A nanobody against a PilZ domain-containing protein from Myxococcia

The surface that this nanobody covers on its target, a PilZ domain-containing protein from Myxococcia, spans several strands, the loops beside them and one side of a helix. It is rich in arginine and lysine, with some hydrophobic and acidic side chains among them. Every structure and every conclusion about binding here comes from computational prediction, not measurement.

Target sequence: MAYHLRKRRKAPRAPLNRPVQLQAGKHKLVCRGIEVGSGGMSLWSEKTFKPDTMVTVSFTLPASATTITAMARVAWCRQPASGRSLGRLGLQFVALSREERQGIRSFVNRLAKNYRDLHILLSMNKWKMDKLQQLARRANLDSYRDVQDLKKRVAKAMDGFRV

Starting nanobody sequence: QVQLVESGGGLVQAGGSLRLSCGASGTSISTWEMGWYRQASGKQRELVASIDSRGSTNYADSVKGRFTISRDNAKNTVYLQMNSLKPEDTAVYYCKAIYYGDDDAVAYWGQGTQVTVSS

Backbone model:
Amino acid sequence: MAYHLRKRRKAPRAPLNRPVQLQAGKHKLVCRGIEVGSGGMSLWSEKTFKPDTMVTVSFTLPASATTITAMARVAWCRQPASGRSLGRLGLQFVALSREERQGIRSFVNRLAKNYRDLHILLSMNKWKMDKLQQLARRANLDSYRDVQDLKKRVAKAMDGFRV
Amino acid sequence: QVQLVESGGGLVQAGGSLRLSCGASGTSISTWEMGWYRQASGKQRELVASIDSRGSTNYADSVKGRFTISRDNAKNTVYLQMNSLKPEDTAVYYCKAIYYGDDDAVAYWGQGTQVTVSS
């Protein structure tokens, strides 16, 4: 049996692109989710935090009304590239209920399937626009600019689904 | 080069209504997240309402059911309809625009418009 190099990530992650409420001590802010998996998430953030800072995050998954509330540790923080740019946070979940963890896994698995279907369609030399739009909607990508933008987003997200 | 200009602020009696507008120039906002924030004297700026490029909205608990954010991409404009105004809604209201790109996310702010709600 041949194995590729072991990846650092313990679980696959899916694009989130939804608001995430973040609380660190008395500081409250709304961030934008980048990716989420059962082990953690990454965010666009206007504030930076030192690694190992404890935070609480609250968010919903697409097509779900249930709020997930998780305690997390800041795994890494990246400074904004410029004064108008937002920074990035990587969070590791430290407290997450069994039901919430399974909900995230189910979301990631379903979205990975939708991305694979879309990736296959985009690899063909021709496609019907209605089918492309249908698959893009299922992958939560219905606001893409053009087909090249869509191809780039799908390719980038496929790396996140790997373990 | 991106500029945001708020308008529609003013003095209004408690229970009244105002509609704020935020006109954007220098970019199309159709793929941007837009939001309204407010800052009362002596307090930190807080989110009031936001609307993403798909039309999904988020509201502060203190304004739910009273305020409505909307966007008109053809006019490159975002609105905040404020009903049942209370004295605690008195603040400078700021428009914010955020673009979430592949490698970077950038934000722009307007200059603000004063809303004063009298008893």

Residues are numbered sequentially along each chain, without an antibody numbering scheme. Each mutant is made from and compared with the parent sequence, meaning the best design so far. Replacements are always in the binder.

The first mutant is Ala105→Ser in CDR3. The alanine rests against target Trp44 and Leu86 and forms a backbone-to-backbone hydrogen bond with Leu86. Following this replacement, the binder is predicted to bind less tightly. Serine keeps the same contacts, so they do not explain the loss, though a hydroxyl may be poorly suited to such hydrophobic neighbours.

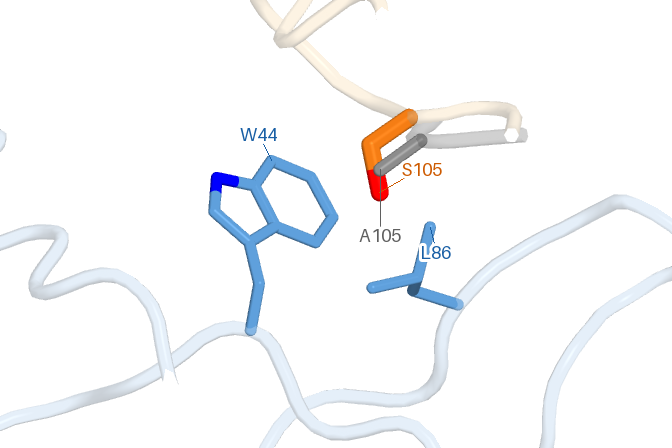
Ala105→Ser beside target Trp44 and Leu86, with the old side chain in gray, the new one in orange and target residues in blue. In every panel, a dashed line is a polar contact in that particular model; the text follows the consensus of the predictions, so the two can differ.

Asp102→Thr changes a CDR3 residue that makes a backbone hydrogen bond to target Lys156 and lies near the negative charge of target Asp149. With this replacement, the predicted association improves greatly. Threonine lies against target Lys152. Binder Tyr99 gains contact with target Arg145, and both Tyr99 and the backbone of binder Tyr100 hydrogen-bond to target Arg153. Removing the repulsion probably lets the loop settle against the helix. Thr102 joins the parent sequence.

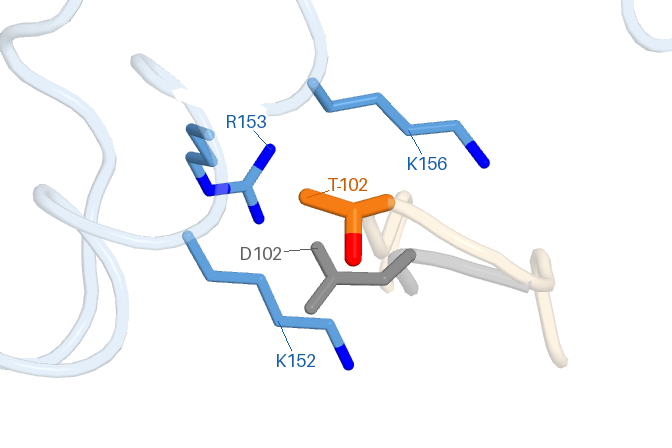
Asp102→Thr with target Lys152, Arg153 and Lys156.

Ala105→Pro returns to the alanine beside target Trp44 and Leu86. The modelled hold on the target is much looser. Proline still touches both residues, but it has no backbone NH, and the hydrogen bond with Leu86 disappears. Binder Tyr99 and Asp104 also lose hydrogen bonds to target Arg153 and Ser85, respectively, which suggests that the disturbance spreads along CDR3.

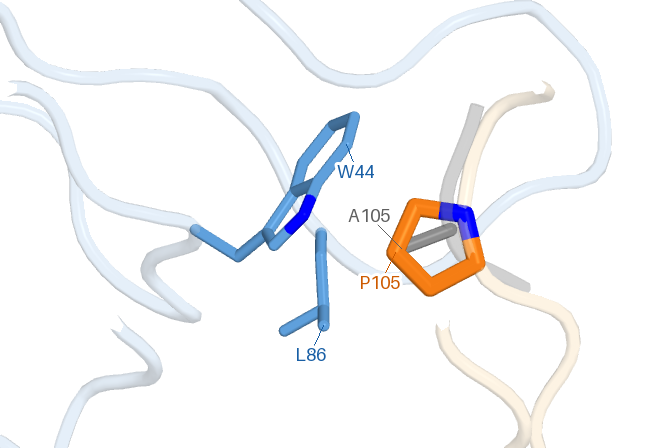
Ala105→Pro with target Trp44 and Leu86.

Ala107→Tyr alters a CDR3 residue whose only contact is a backbone pairing with target Arg84. The predicted effect on binding is neutral. Tyrosine keeps the pairing, hydrogen-bonds to the backbone of target Gly83 and lies along Arg84, Ser85 and Leu86. Binder Ile98 loses its contact with Leu86, however, so the ring may partly trade one contact for another. The parent sequence keeps alanine.

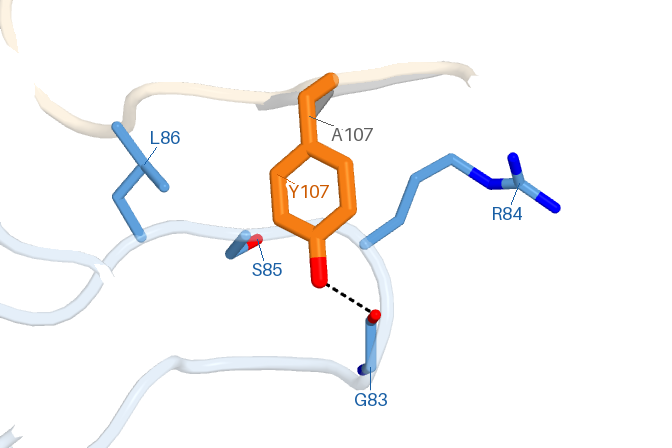
Ala107→Tyr with target Gly83, Arg84, Ser85 and Leu86.

Tyr99→Gln replaces a CDR3 tyrosine that leans on target Arg145 and hydrogen-bonds to Asp149 and Arg153. This mutant shows a loss of predicted affinity. Glutamine still meets Arg145 but makes neither hydrogen bond, probably because it lacks the reach of tyrosine. A new bond from binder Thr102 to target Asp149 does not appear to compensate.

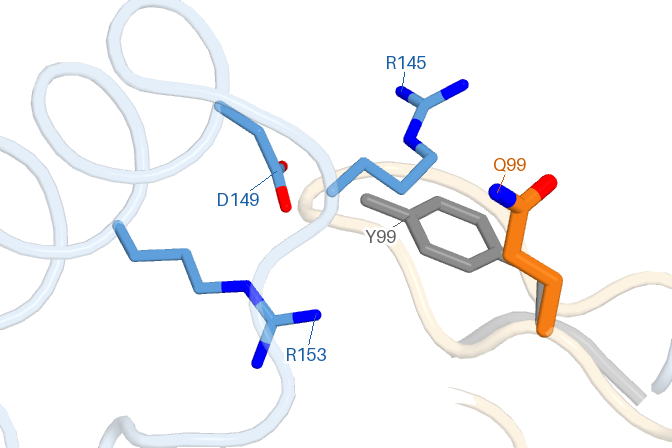
Tyr99→Gln with target Arg145, Asp149 and Arg153.

Thr27→Asn lies in CDR1, where the threonine only grazes target Arg145. Against the parent sequence, its computed binding is about equivalent. Asparagine makes no lasting contact with the target, and this peripheral position seems to contribute little with either residue. Threonine stays.

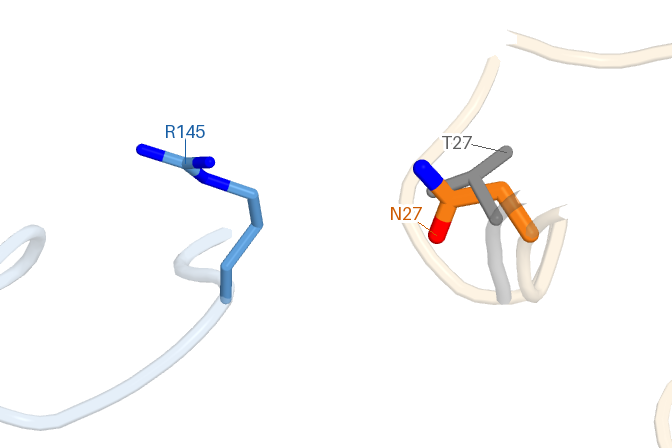
Thr27→Asn with target Arg145.

Thr102→Ser takes a methyl group from the residue lying against target Lys152. Following this replacement, the binder is expected to bind about as tightly as the parent sequence. Serine keeps the Lys152 contact and makes a backbone hydrogen bond to target Lys156. The tie supports the idea that the earlier gain came from removing the charge, with the methyl mattering little. Thr102 is retained.

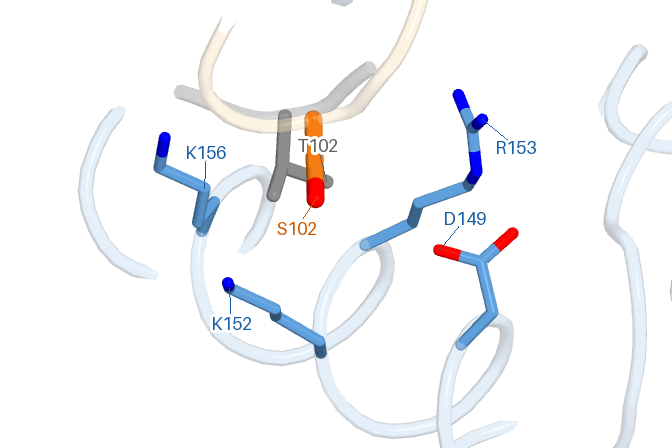
Thr102→Ser with target Asp149, Lys152, Arg153 and Lys156.

The next mutant combines Trp32→Tyr in CDR1 with Asp104→Ile in CDR3. The tryptophan brushes target Arg145, and the aspartate hydrogen-bonds to target Ser85. With both replacements, the modelled association seems to hold. Tyrosine gains a hydrogen bond to Arg145, while isoleucine touches Ser85 without bonding to it. The two may offset each other, or both may be unimportant. Neither is carried forward.

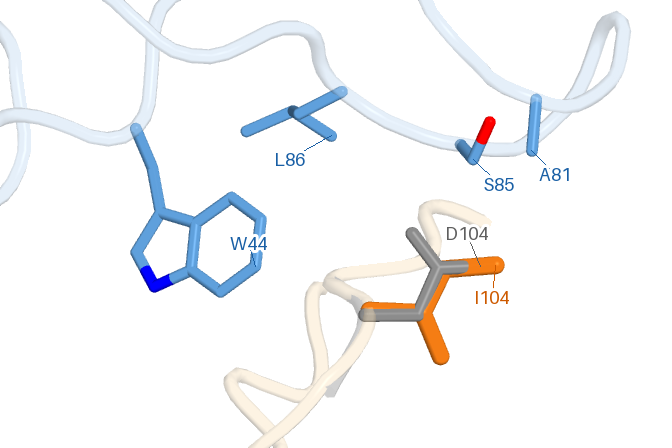
Asp104→Ile with target Trp44, Ala81, Ser85 and Leu86.

Arg54→Ser in CDR2 comes together with Tyr99→Glu. The arginine forms a salt bridge with target Asp142 and a hydrogen bond to the backbone of Asn140, and the tyrosine contacts target Arg145, Asp149 and Arg153. The predicted hold is neither tighter nor looser. Serine falls out of contact, glutamate makes only a salt bridge with Arg145, and binder Asp52 gains one with target Arg32. The new charge pairs may balance what is lost, but the replacements cannot be judged separately. The parent sequence is unchanged.

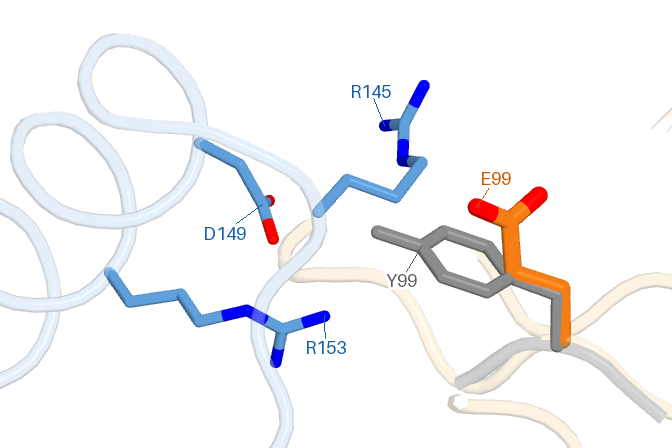
Tyr99→Glu with target Arg145, Asp149 and Arg153.

Ser56→Ile changes a CDR2 residue that has no persistent contact with the target. The predicted effect on binding is favorable. Isoleucine itself only skims target Arg18, which is too little to explain the gain. Elsewhere, binder framework residue Leu47 meets target Val30, and binder Asp52 forms a salt bridge with target Arg32, although it also approaches the like charge of Asp142. The benefit may come indirectly from how CDR2 sits. Ile56 enters the parent sequence.

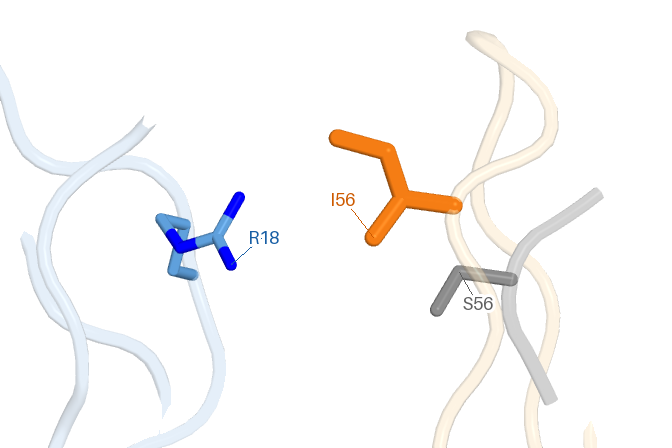
Ser56→Ile with target Arg18.

Tyr100→Ser removes a CDR3 ring that lies against target Arg32 and Trp44, at a position whose backbone hydrogen-bonds to target Arg153. The result is a large loss of predicted affinity. Serine keeps the backbone bond, still touches Trp44 and hydrogen-bonds to Arg32, but the salt bridges from binder Asp52 to target Arg32 and from binder Arg54 to target Asp142 vanish. The broad ring probably fills this space and steadies Arg32 in a way that a small hydroxyl cannot.

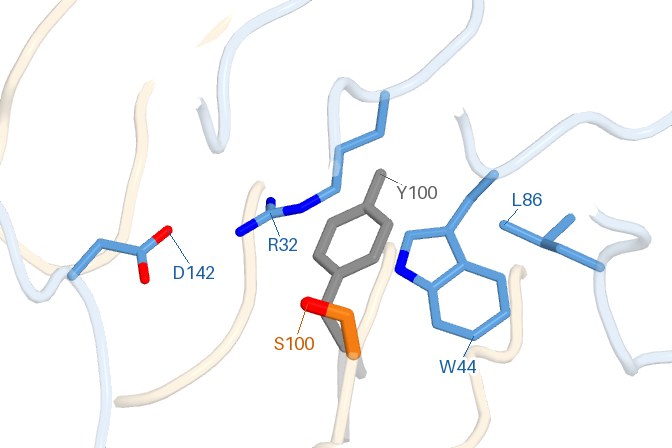
Tyr100→Ser with target Arg32, Trp44, Leu86 and Asp142.

Glu33→Trp in CDR1 is paired with Asp104→Glu. Glu33 forms a salt bridge with target Arg32, and Asp104 hydrogen-bonds to target Ser85. Compared with the parent sequence, this mutant is computed to bind worse. Glu104 preserves the Ser85 bond, whereas tryptophan finds no stable contact and binder Asp52 also loses its bridge to Arg32. Depriving that arginine of its acidic partners is a plausible cause, although neither replacement is tested alone.

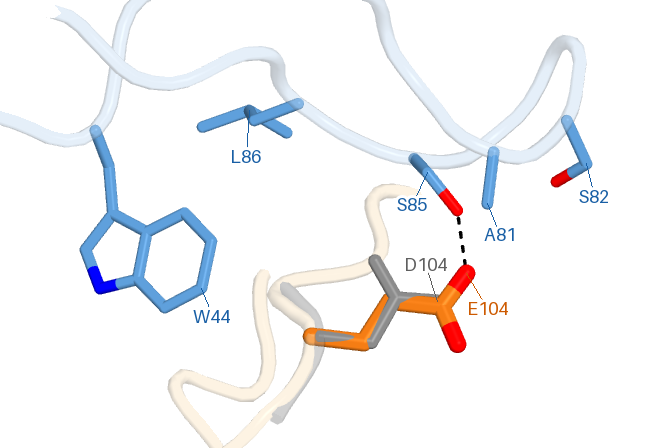
Asp104→Glu with target Trp44, Ala81, Ser82, Ser85 and Leu86.

Asn58→Phe in CDR2 is combined with Ala107→Arg. The asparagine touches target Pro19, and the alanine pairs its backbone with target Arg84. Following these replacements, the binder is predicted to bind more tightly. Phenylalanine spreads over target Pro19, Gln21 and Val30. Arginine keeps the backbone pairing, lies against target Leu86, hydrogen-bonds to the backbone of Gly83 and forms a salt bridge with Glu46. Tyrosine at 107 also reached Gly83 and Leu86 without a gain, so the salt bridge or the wider contact at 58 may make the difference. Credit cannot be divided, and both pass into the parent sequence.

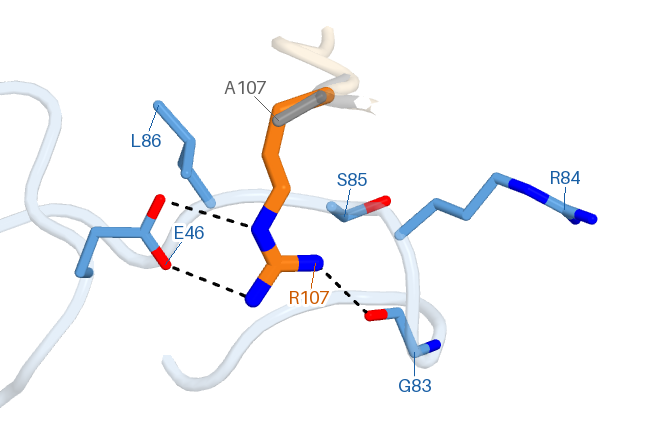
Ala107→Arg with target Glu46, Gly83, Arg84, Ser85 and Leu86.

Ala105→Met lengthens the side chain that meets target Trp44 and Leu86. With this replacement, the modelled association deteriorates sharply. Methionine touches both residues and target Ser85 as well, but the backbone bond with Leu86 is gone, as are several polar contacts made by CDR2. The extra bulk probably pushes the backbones apart. Together with serine and proline, this suggests a site that needs a small, nonpolar residue with a free backbone NH.

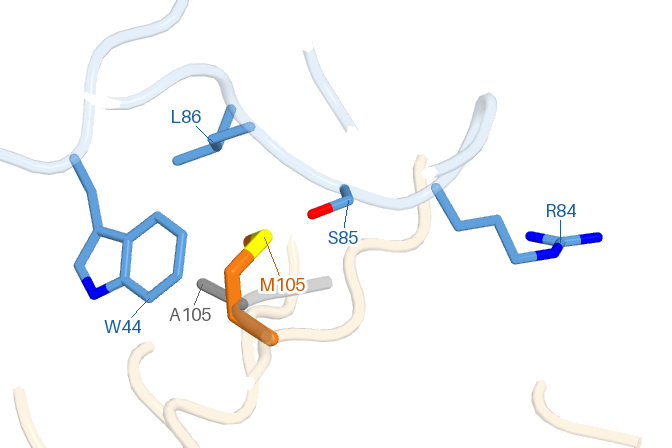
Ala105→Met with target Trp44, Arg84, Ser85 and Leu86.

Tyr99→Asp replaces a tyrosine that now hydrogen-bonds to target Arg145, Asp149, Arg153 and the backbone of Ser143. The predicted hold on the target is looser. Aspartate makes only a salt bridge with Arg145, and binder Asp52 loses its bridge to target Arg32. One charge pair seems a poor exchange for the tyrosine's network. Glutamate formed the same pair in a mutant that tied, but it is longer and came with Arg54→Ser in an earlier parent sequence.

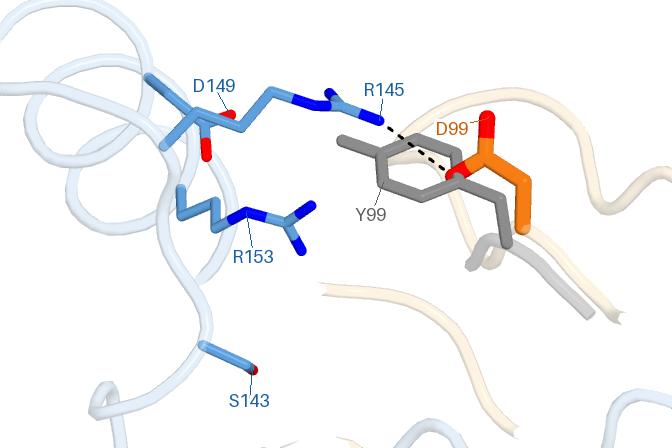
Tyr99→Asp with target Ser143, Arg145, Asp149 and Arg153.

The best design overall carries Ser56→Ile, Asn58→Phe, Asp102→Thr and Ala107→Arg. It is predicted to bind far better than the starting nanobody, and its interface is modelled with confidence.

Final sequence: QVQLVESGGGLVQAGGSLRLSCGASGTSISTWEMGWYRQASGKQRELVASIDSRGITFYADSVKGRFTISRDNAKNTVYLQMNSLKPEDTAVYYCKAIYYGTDDAVRYWGQGTQVTVSS

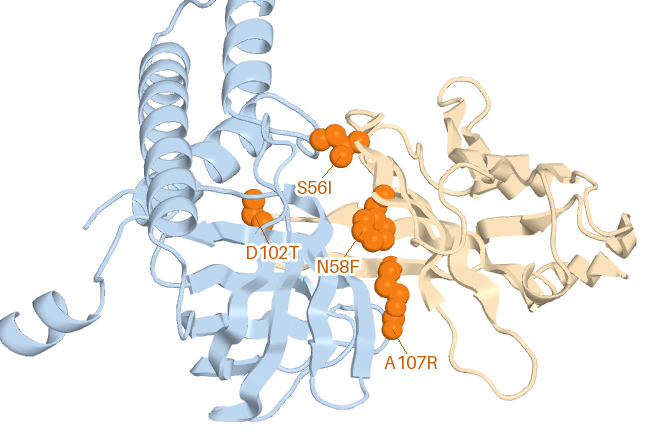
The final complex, with the target in pale blue, the binder in pale orange and the side chains that differ from the start as orange spheres.

Against this target, the predictions favor an interface carried largely by CDR3. Binder position 105 does best with alanine beside target Trp44 and Leu86, position 100 with an aromatic ring against Arg32 and Trp44, and position 99 with a tyrosine linking Arg145 to the helix. Position 102 suits a small, uncharged residue such as threonine or serine. Around this core, the models favor isoleucine at 56, acidic partners for target Arg32 at 33 and 52, and the combination of phenylalanine at 58, over target Pro19 and Val30, with arginine at 107, beside target Glu46.

The predictions argue against bulk, proline or a hydroxyl at binder position 105, against serine at 100, and against glutamine or aspartate alone at 99. They also disfavor aspartate at 102: although the target surface is mostly basic, that position lies near its acidic Asp149.